# Fitting a minibinder to the archaeal protein DRO19_01110

How does a small protein grip a surface where charged side chains sit right beside oily ones? It has to cover the nonpolar groups without leaving their polar neighbors cut off from water and short of partners. That is the problem at this site on UPF0179 protein DRO19_01110, from a Candidatus Bathyarchaeota archaeon. The binder is a helical minibinder of 84 residues.

Target sequence: MSRDSKSRIITLVGVKQARKGLEFLHEKPSEKCENCEYYKVCIGNLETGRVYRIIKLRDKVFPCPVHKDGVRVVEVVESEISAAINQKMALEGAVITFHLEECENASCKYRSLCFPIGLYEGDRCEIVKVEEKIECEKGLRLVAVKLKRIVAS

Starting binder: QKIKNMTKKQRILEIKKNIANLSILAAEDMPNKFFFKHQREQFKLAKKGKVKEIIKFFEKQRKNVKGEDKEEFDKYLKELKKFQ

In silico complex, binder last:
Amino acid sequence: MSRDSKSRIITLVGVKQARKGLEFLHEKPSEKCENCEYYKVCIGNLETGRVYRIIKLRDKVFPCPVHKDGVRVVEVVESEISAAINQKMALEGAVITFHLEECENASCKYRSLCFPIGLYEGDRCEIVKVEEKIECEKGLRLVAVKLKRIVAS
Amino acid sequence: QKIKNMTKKQRILEIKKNIANLSILAAEDMPNKFFFKHQREQFKLAKKGKVKEIIKFFEKQRKNVKGEDKEEFDKYLKELKKFQ
Repeated sequence: MSRDSKSRIITLVGVKQARKGLEFLHEKPSEKCENCEYYKVCIGNLETGRVYRIIKLRDKVFPCPVHKDGVRVVEVVESEISAAINQKMALEGAVITFHLEECENASCKYRSLCFPIGLYEGDRCEIVKVEEKIECEKGLRLVAVKLKRIVAS
Repeated sequence: QKIKNMTKKQRILEIKKNIANLSILAAEDMPNKFFFKHQREQFKLAKKGKVKEIIKFFEKQRKNVKGEDKEEFDKYLKELKKFQ
């Protein structure tokens, strides 16, 4: 049994987007969803602003006020996020608090690692994998890592 | 606190939302014809305020829930029981 099956979430995604391996950003729900009977399983199981990955498709499809072709039941996990952290904290298995850098260089080729989609200031994360060092133009000692957010329960 | 402040319409919708979750977990392998028939029946009970009958139905359906889904099913059943 894989690690992903232990943190699995059941949700609904548009039929056109329902394929294994697809990653998506869960955005603020449409106002059309307010009175939907499927709100809890579709919207309520996910956190706005987080990235999820589809790991399994199920067979049921339902009508949706937003997706004209309907939505399919899928199993997802919250995606591991590639991010830049200080090298001194980069130990596989360690739990850290994620901090955004103060950096105004919009053209930096590593910007998506320093300001990753799906992680926010103060998030508690486990370092799943330590990758390569980043050549930061500001001289910060940064390393690329894969982070798995820890959700308090 | 949230249940205390609900209108009748909001209450019925919240019960229906729990029915939808429970149905999806309990009837994954059920043919669509029977799935939607049972869901409509539970939605009708929600409109009539017969929450205890809905709970009894899903307690009986628990045996059809896959082992990996049972913890999640029980979570939603507990939420539904708050409306008794």

All structures and outcomes here come from computation, and none has been checked by measurement. Each trial makes one swap in the current lead, the best design so far, and is judged against it.

## Trial 1: Leu13Lys

What happens when Leu13, in the binder's first helix, becomes a positively charged lysine?

Prediction: The swap is computed to be unfavorable. Leucine rests against Asn35 in a target loop, whereas the lysine variant cannot be placed reliably on the target. A charged tip may be a poor substitute for leucine's compact nonpolar end. The starting design remains the current lead.

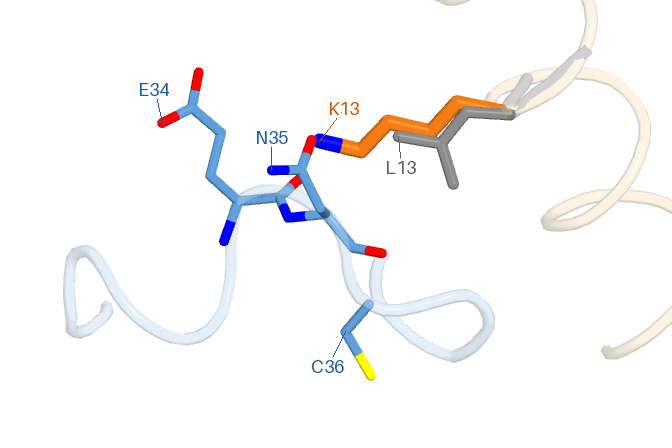
Leu13Lys laid onto the earlier design's pose, with the old side chain gray, the new one orange and target Glu34, Asn35 and Cys36 blue. These views use one predicted model apiece and draw its polar contacts as dashes; some don't hold up in repeat predictions, and the text doesn't count them.

## Trial 2: Phe43Ile

How does isoleucine compare with Phe43 in the binder's second helix?

Prediction: Phe43Ile is expected to reduce affinity and is set aside. The ring lies against target Glu37, and without it no dependable binding arrangement emerges. Isoleucine is also hydrophobic, so the ring's reach or flat face probably matters.

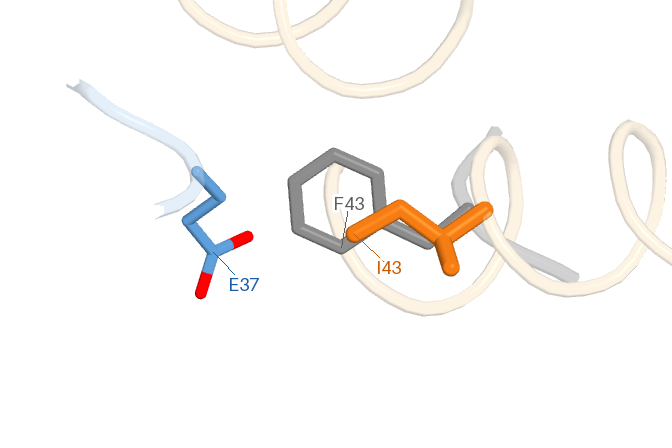
Binder swap Phe43Ile beside target Glu37.

## Trial 3: Asn21Thr

What follows from replacing Asn21, in the binder's first helix, with threonine?

Prediction: This swap is predicted to stabilize the complex. Asparagine touches target Val41 and hydrogen-bonds to its backbone. Threonine keeps the packing without the bond, while binder Tyr76 gains contact with target Lys40. Threonine's methyl group may suit the nonpolar valine well enough to outweigh the lost bond. Asn21Thr joins the current lead.

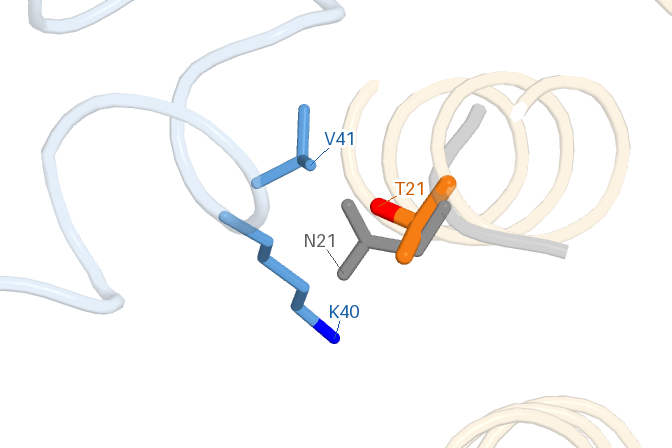
Binder swap Asn21Thr with target Lys40 and Val41.

## Trial 4: Leu13Val

What if binder Leu13 becomes the smaller, still nonpolar valine?

Prediction: Affinity is expected to fall sharply, so leucine stays. In the current lead it touches both Asn35 and Glu37 of the target, but the valine variant has no clear placement. Valine may be too short to reach this loop, and its branch next to the backbone is less suited to a helix.

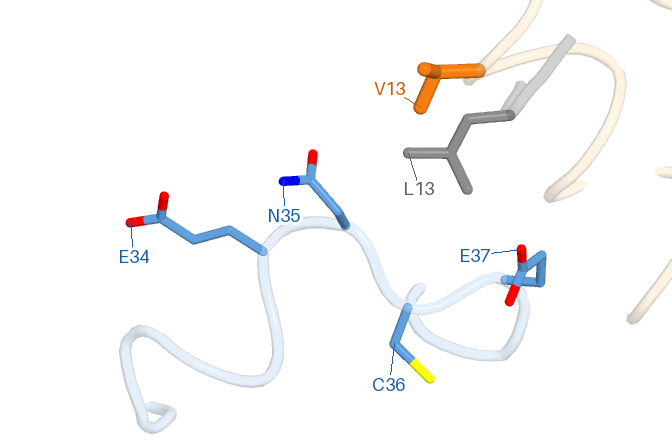
Binder swap Leu13Val near target Glu34, Asn35, Cys36 and Glu37.

## Trial 5: Leu13His

How does a histidine ring fare in place of binder Leu13?

Prediction: Leu13His is computed to be strongly unfavorable and is dropped. Leucine's fit against target Asn35 and Glu37 gives way to an uncertain complex. A flat, polar ring probably cannot reproduce the surface of a branched hydrocarbon.

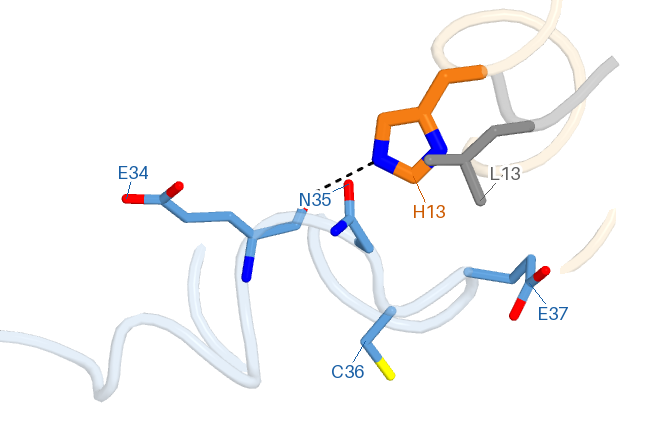
Binder swap Leu13His near target Glu34, Asn35, Cys36 and Glu37.

## Trial 6: Phe35Arg

What does arginine do in place of Phe35 in the binder's second helix?

Prediction: It is predicted to destabilize the complex greatly, and Phe35 is retained. The ring nestles against Lys60 and Phe62 in a target loop, while the variant finds no convincing position. Arginine would remove aromatic packing and bring positive charge toward Lys60, and either could contribute.

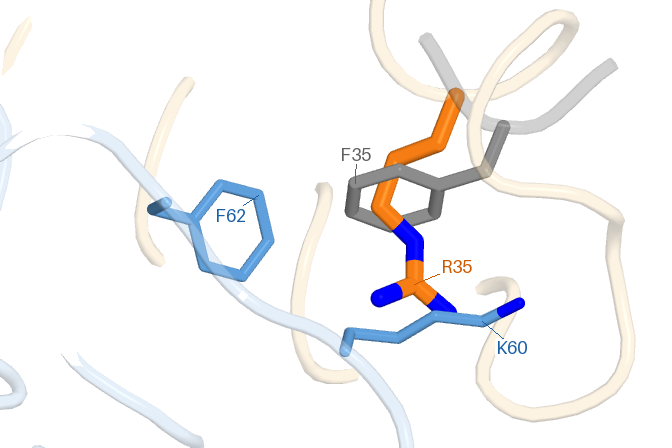
Binder swap Phe35Arg with target Lys60 and Phe62.

## Trial 7: Leu13Asn

What happens when binder Leu13 becomes asparagine, similar in outline but polar?

Prediction: The swap is expected to reduce affinity greatly and is not kept. How the variant meets the target is unresolved. Although target Asn35 and Glu37 are polar, they also offer carbon surfaces, which leucine may cover better than an amide that prefers water.

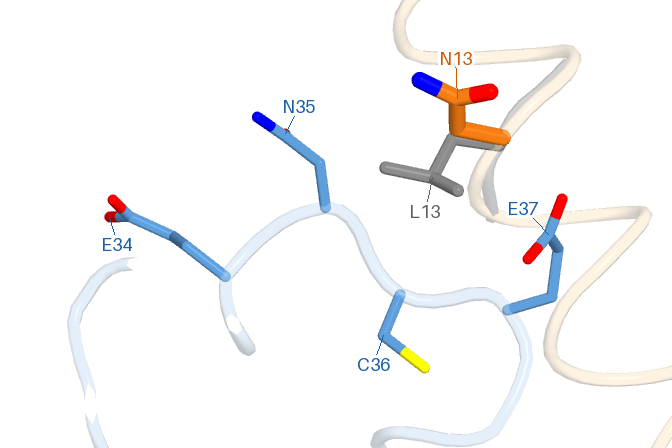
Binder swap Leu13Asn laid onto the earlier design's pose, near target Glu34 through Glu37.

## Trial 8: Glu14Asp

What is the effect of shortening Glu14, in the binder's first helix, to aspartate?

Prediction: Glu14Asp is computed to be unfavorable, so glutamate stays. Both acids form a salt bridge with target Lys40, and the contacts therefore do not explain the difference. Aspartate's weaker tendency to form helices is one possibility.

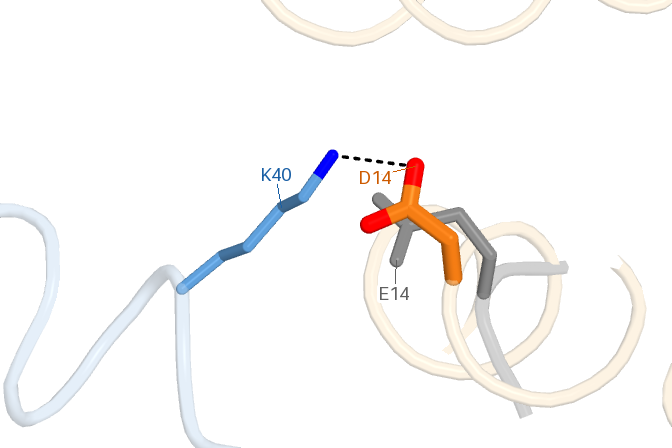
Binder swap Glu14Asp beside target Lys40.

## Trial 9: Glu68Tyr

What if Glu68, in the binder's fourth helix, becomes tyrosine?

Prediction: Affinity is expected to stay about the same, and the current lead stands. The backbone hydrogen bond to target Arg8 survives, the ring adds packing there, and a close approach of like charges with target Glu75 disappears. So does another, between binder Lys66 and target Lys56. Meanwhile binder Glu72 trades its salt bridge with target Arg8 for a hydrogen bond to target Asn45. Gains and losses may cancel.

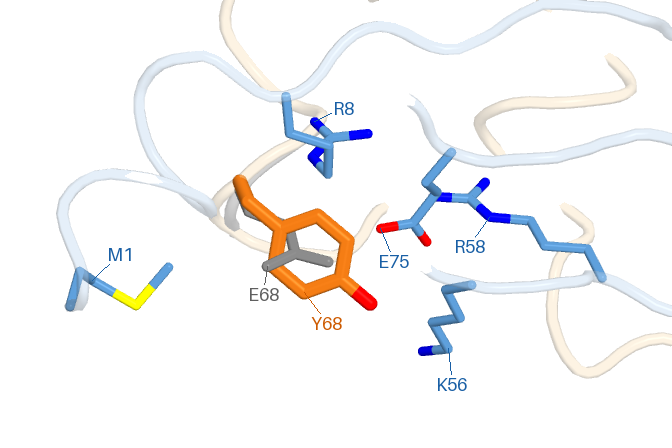
Binder swap Glu68Tyr with target Met1, Arg8, Lys56, Arg58 and Glu75.

## Trial 10: Ala27Gln

How does the longer glutamine compare with Ala27 in a binder loop?

Prediction: The swap is predicted to destabilize the complex and is left behind. Either residue only grazes target Lys60, and binder Glu28 even gains a backbone hydrogen bond to that lysine. These contacts leave the result unexplained.

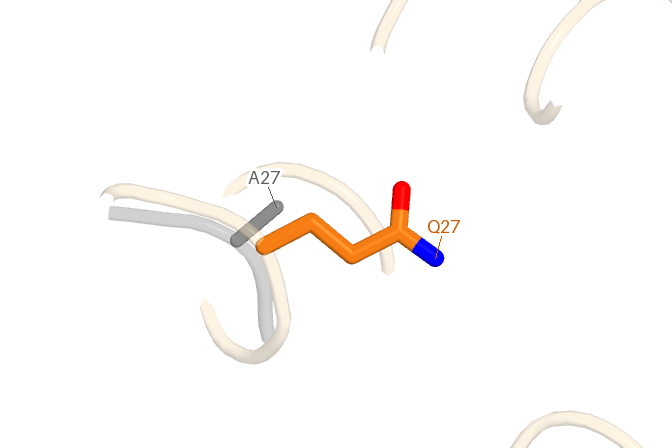
Binder swap Ala27Gln, with no target residue near enough to be drawn.

## Trial 11: Glu14Lys

What follows from reversing the charge of binder Glu14 with lysine?

Prediction: A large loss of affinity is expected, and the swap is discarded. Glutamate pairs with target Lys40, whereas the variant has no trustworthy bound arrangement. Repulsion between the lysines may add to the cost of losing glutamate.

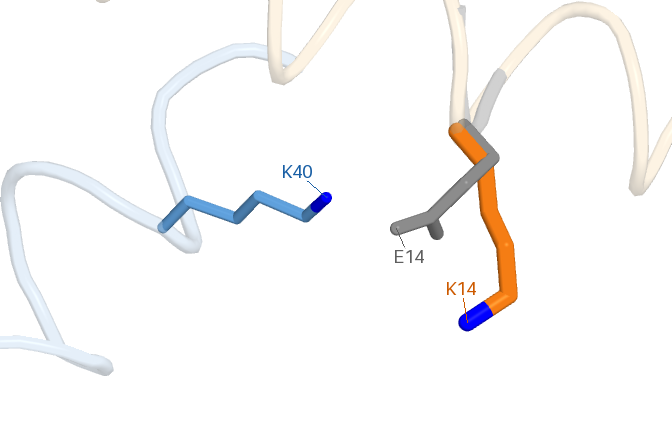
Binder swap Glu14Lys laid onto the earlier design's pose, beside target Lys40.

## Trial 12: Gln39Asn

What happens when Gln39, in the binder's second helix, is shortened to asparagine?

Prediction: The change is computed to be unfavorable, so Gln39 remains. Its amide hydrogen-bonds to target Tyr38. With one carbon fewer, asparagine may fall short of that partner, though the variant's placement is too uncertain to tell.

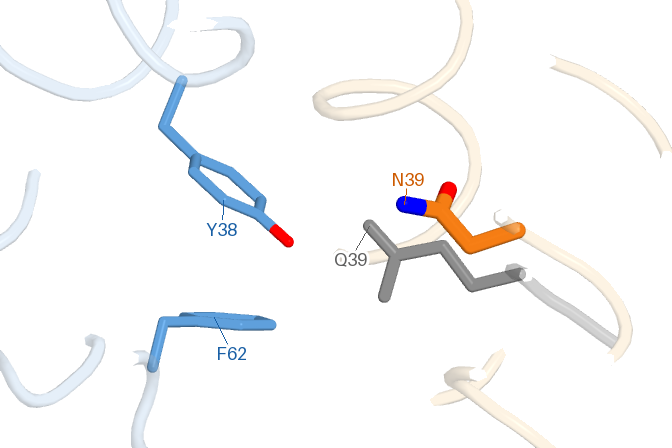
Binder swap Gln39Asn with target Tyr38 and Phe62.

## Trial 13: Leu13Arg

How does a long, positive arginine fare in place of binder Leu13?

Prediction: Leu13Arg is predicted to destabilize the complex severely and is not adopted. Leucine lies against target Asn35 and Glu37, and arginine could in principle pair with the latter, but no reliable complex emerges. Nonpolar fit seems to matter more here than a nearby opposite charge.

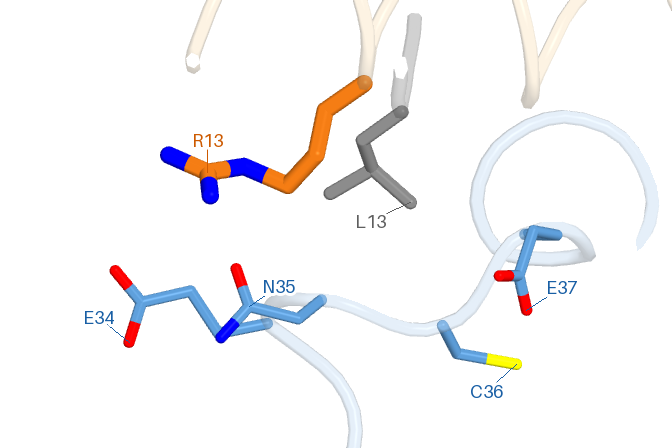
Binder swap Leu13Arg near target Glu34, Asn35, Cys36 and Glu37.

## Trial 14: Glu72Leu

What if Glu72, in the binder's fourth helix, becomes a nonpolar leucine?

Prediction: The swap is computed to be roughly neutral and is not carried forward. A salt bridge with target Arg8 becomes packing against Arg8 and Ile10, and the binder shifts. Its Leu13 and Lys16 lose contact with target Asn35 and Glu37, respectively, and both meet target Lys40. Binder Lys17 reaches target Gly44, while binder Glu14 loses its bridge to Lys40. The new packing may offset what is lost.

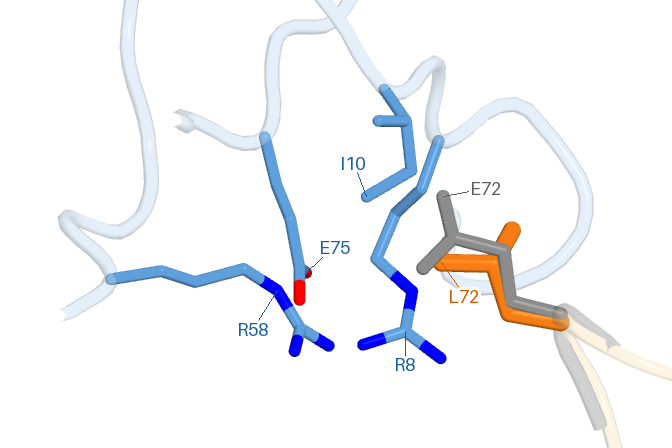
Glu72Leu with the old binder laid onto the new pose, near target Arg8, Ile10, Arg58 and Glu75.

## Trial 15: Glu14Gln

What does glutamine, similar in size but uncharged, do in place of binder Glu14?

Prediction: It is expected to reduce affinity greatly, so the current lead is unchanged. An amide cannot form the salt bridge to target Lys40, and the variant's position is unresolved. Taken with the aspartate and lysine results, this suggests that both length and negative charge count.

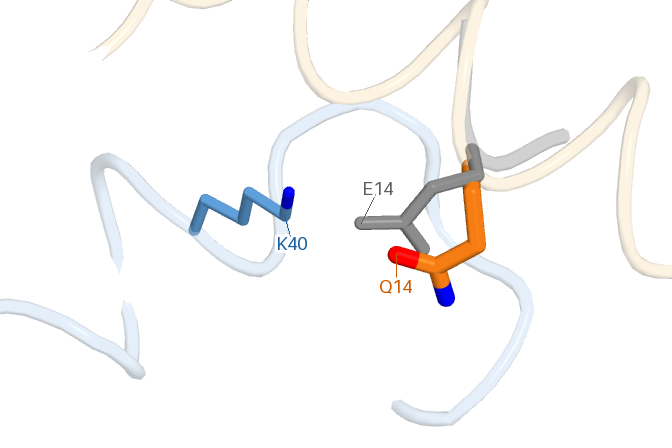
Binder swap Glu14Gln beside target Lys40.

## Trial 16: Leu13Tyr

How does a large aromatic tyrosine compare with binder Leu13?

Prediction: Leu13Tyr is computed to be highly unfavorable, and leucine is kept. No credible arrangement replaces its packing against target Asn35 and Glu37. Smaller, larger, polar and charged replacements all fare worse, which points to a need for leucine's shape as well as its nonpolar character.

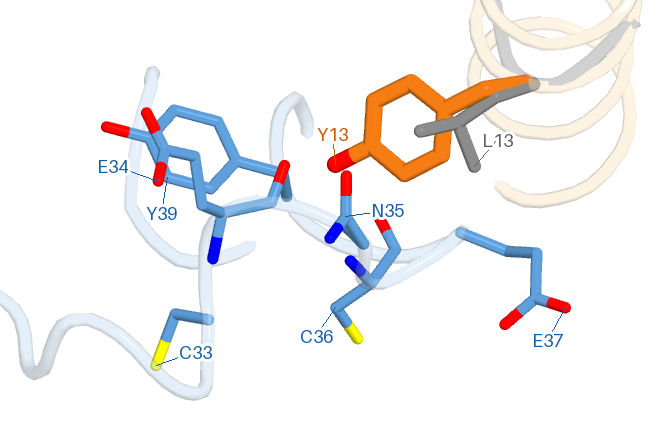
Binder swap Leu13Tyr laid onto the earlier design's pose, near target Cys33 through Glu37 and Tyr39.

## Trial 17: Lys17Gln

What happens when Lys17, in the binder's first helix, becomes a neutral glutamine?

Prediction: The swap is expected to enhance affinity greatly. Lysine lies against target Glu37, Tyr39 and Lys40 without forming a salt bridge. Glutamine gives up Tyr39, keeps the other contacts and adds a hydrogen bond to the backbone of target Cys36. That bond may anchor the helix to the loop, and removing a positive charge near Lys40 may also help. Lys17Gln joins Asn21Thr in the current lead.

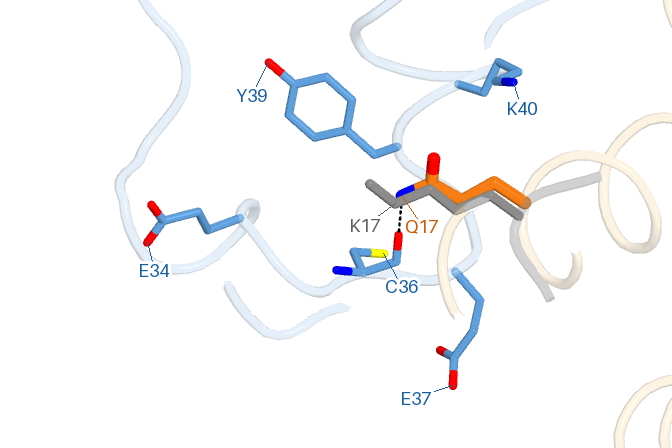
Binder swap Lys17Gln with target Glu34, Cys36, Glu37, Tyr39 and Lys40.

## Trial 18: Tyr76Ala

What follows from trimming Tyr76, in the binder's fourth helix, to alanine?

Prediction: Tyr76Ala is predicted to stabilize the complex and is kept. Tyrosine leans on target Lys40 and hydrogen-bonds to target Asn45, while alanine makes no lasting contact. Elsewhere, binder Asn18 gains a hydrogen bond to Lys40, binder Gln39 settles against target Tyr38, and binder Thr21 loses touch with target Val41. Removing the bulky ring may let the rest of the interface seat itself better.

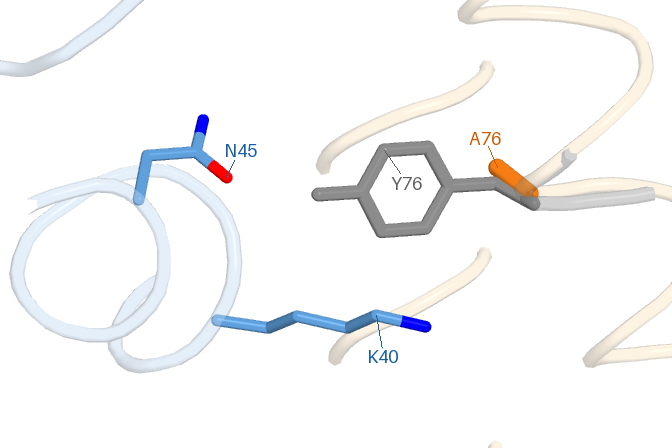
Binder swap Tyr76Ala with target Lys40 and Asn45.

## The resulting design

The best design carries Lys17Gln, Asn21Thr and Tyr76Ala, and is predicted to form a far more favorable complex than the starting binder, with a confidently modelled interface.

Final binder: QKIKNMTKKQRILEIKQNIATLSILAAEDMPNKFFFKHQREQFKLAKKGKVKEIIKFFEKQRKNVKGEDKEEFDKALKELKKFQ

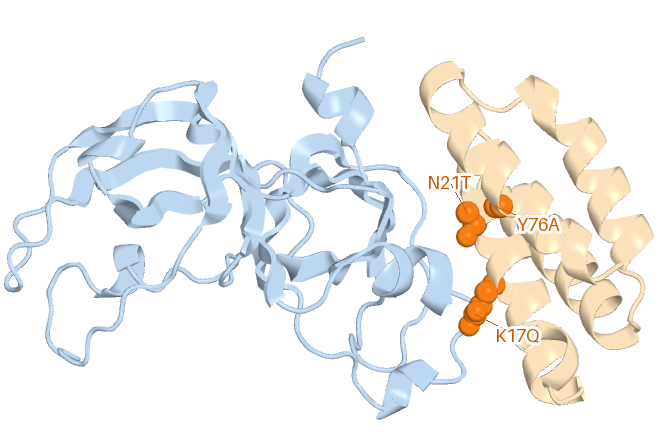
The whole final complex, with the target pale blue, the binder pale orange and side chains that differ from the start as orange spheres.

## What this target wants from a binder

Along the target stretch from Asn35 to Lys40, the predictions favor leucine at binder position 13 and a neutral glutamine at 17 that reaches the Cys36 backbone. They also favor binder Phe43 against target Glu37, and an amide at binder position 39 long enough to meet target Tyr38. At target Lys60 and Phe62, they prefer the binder's aromatic Phe35 to arginine.

Other modelled contacts are untested by swaps. Binder Ile24 covers target Val41, Phe62 and Val73, and binder Phe36 also meets Phe62. The binder's Asn32 and Met30 backbone hydrogen-bond to target Lys60, while its acidic Glu28 and Asp69 pair with target Arg58. Near target Arg8, binder positions 68 and 72 appear more tolerant, each accepting the uncharged replacement tried.

The predictions also favor binder Glu14, Thr21 and a small residue at 76, although none makes a steady contact in the final complex. They argue against changing the size or polarity of Leu13, shortening Glu14 or Gln39, removing the negative charge at 14, replacing the rings at 35 and 43, or extending Ala27 to glutamine.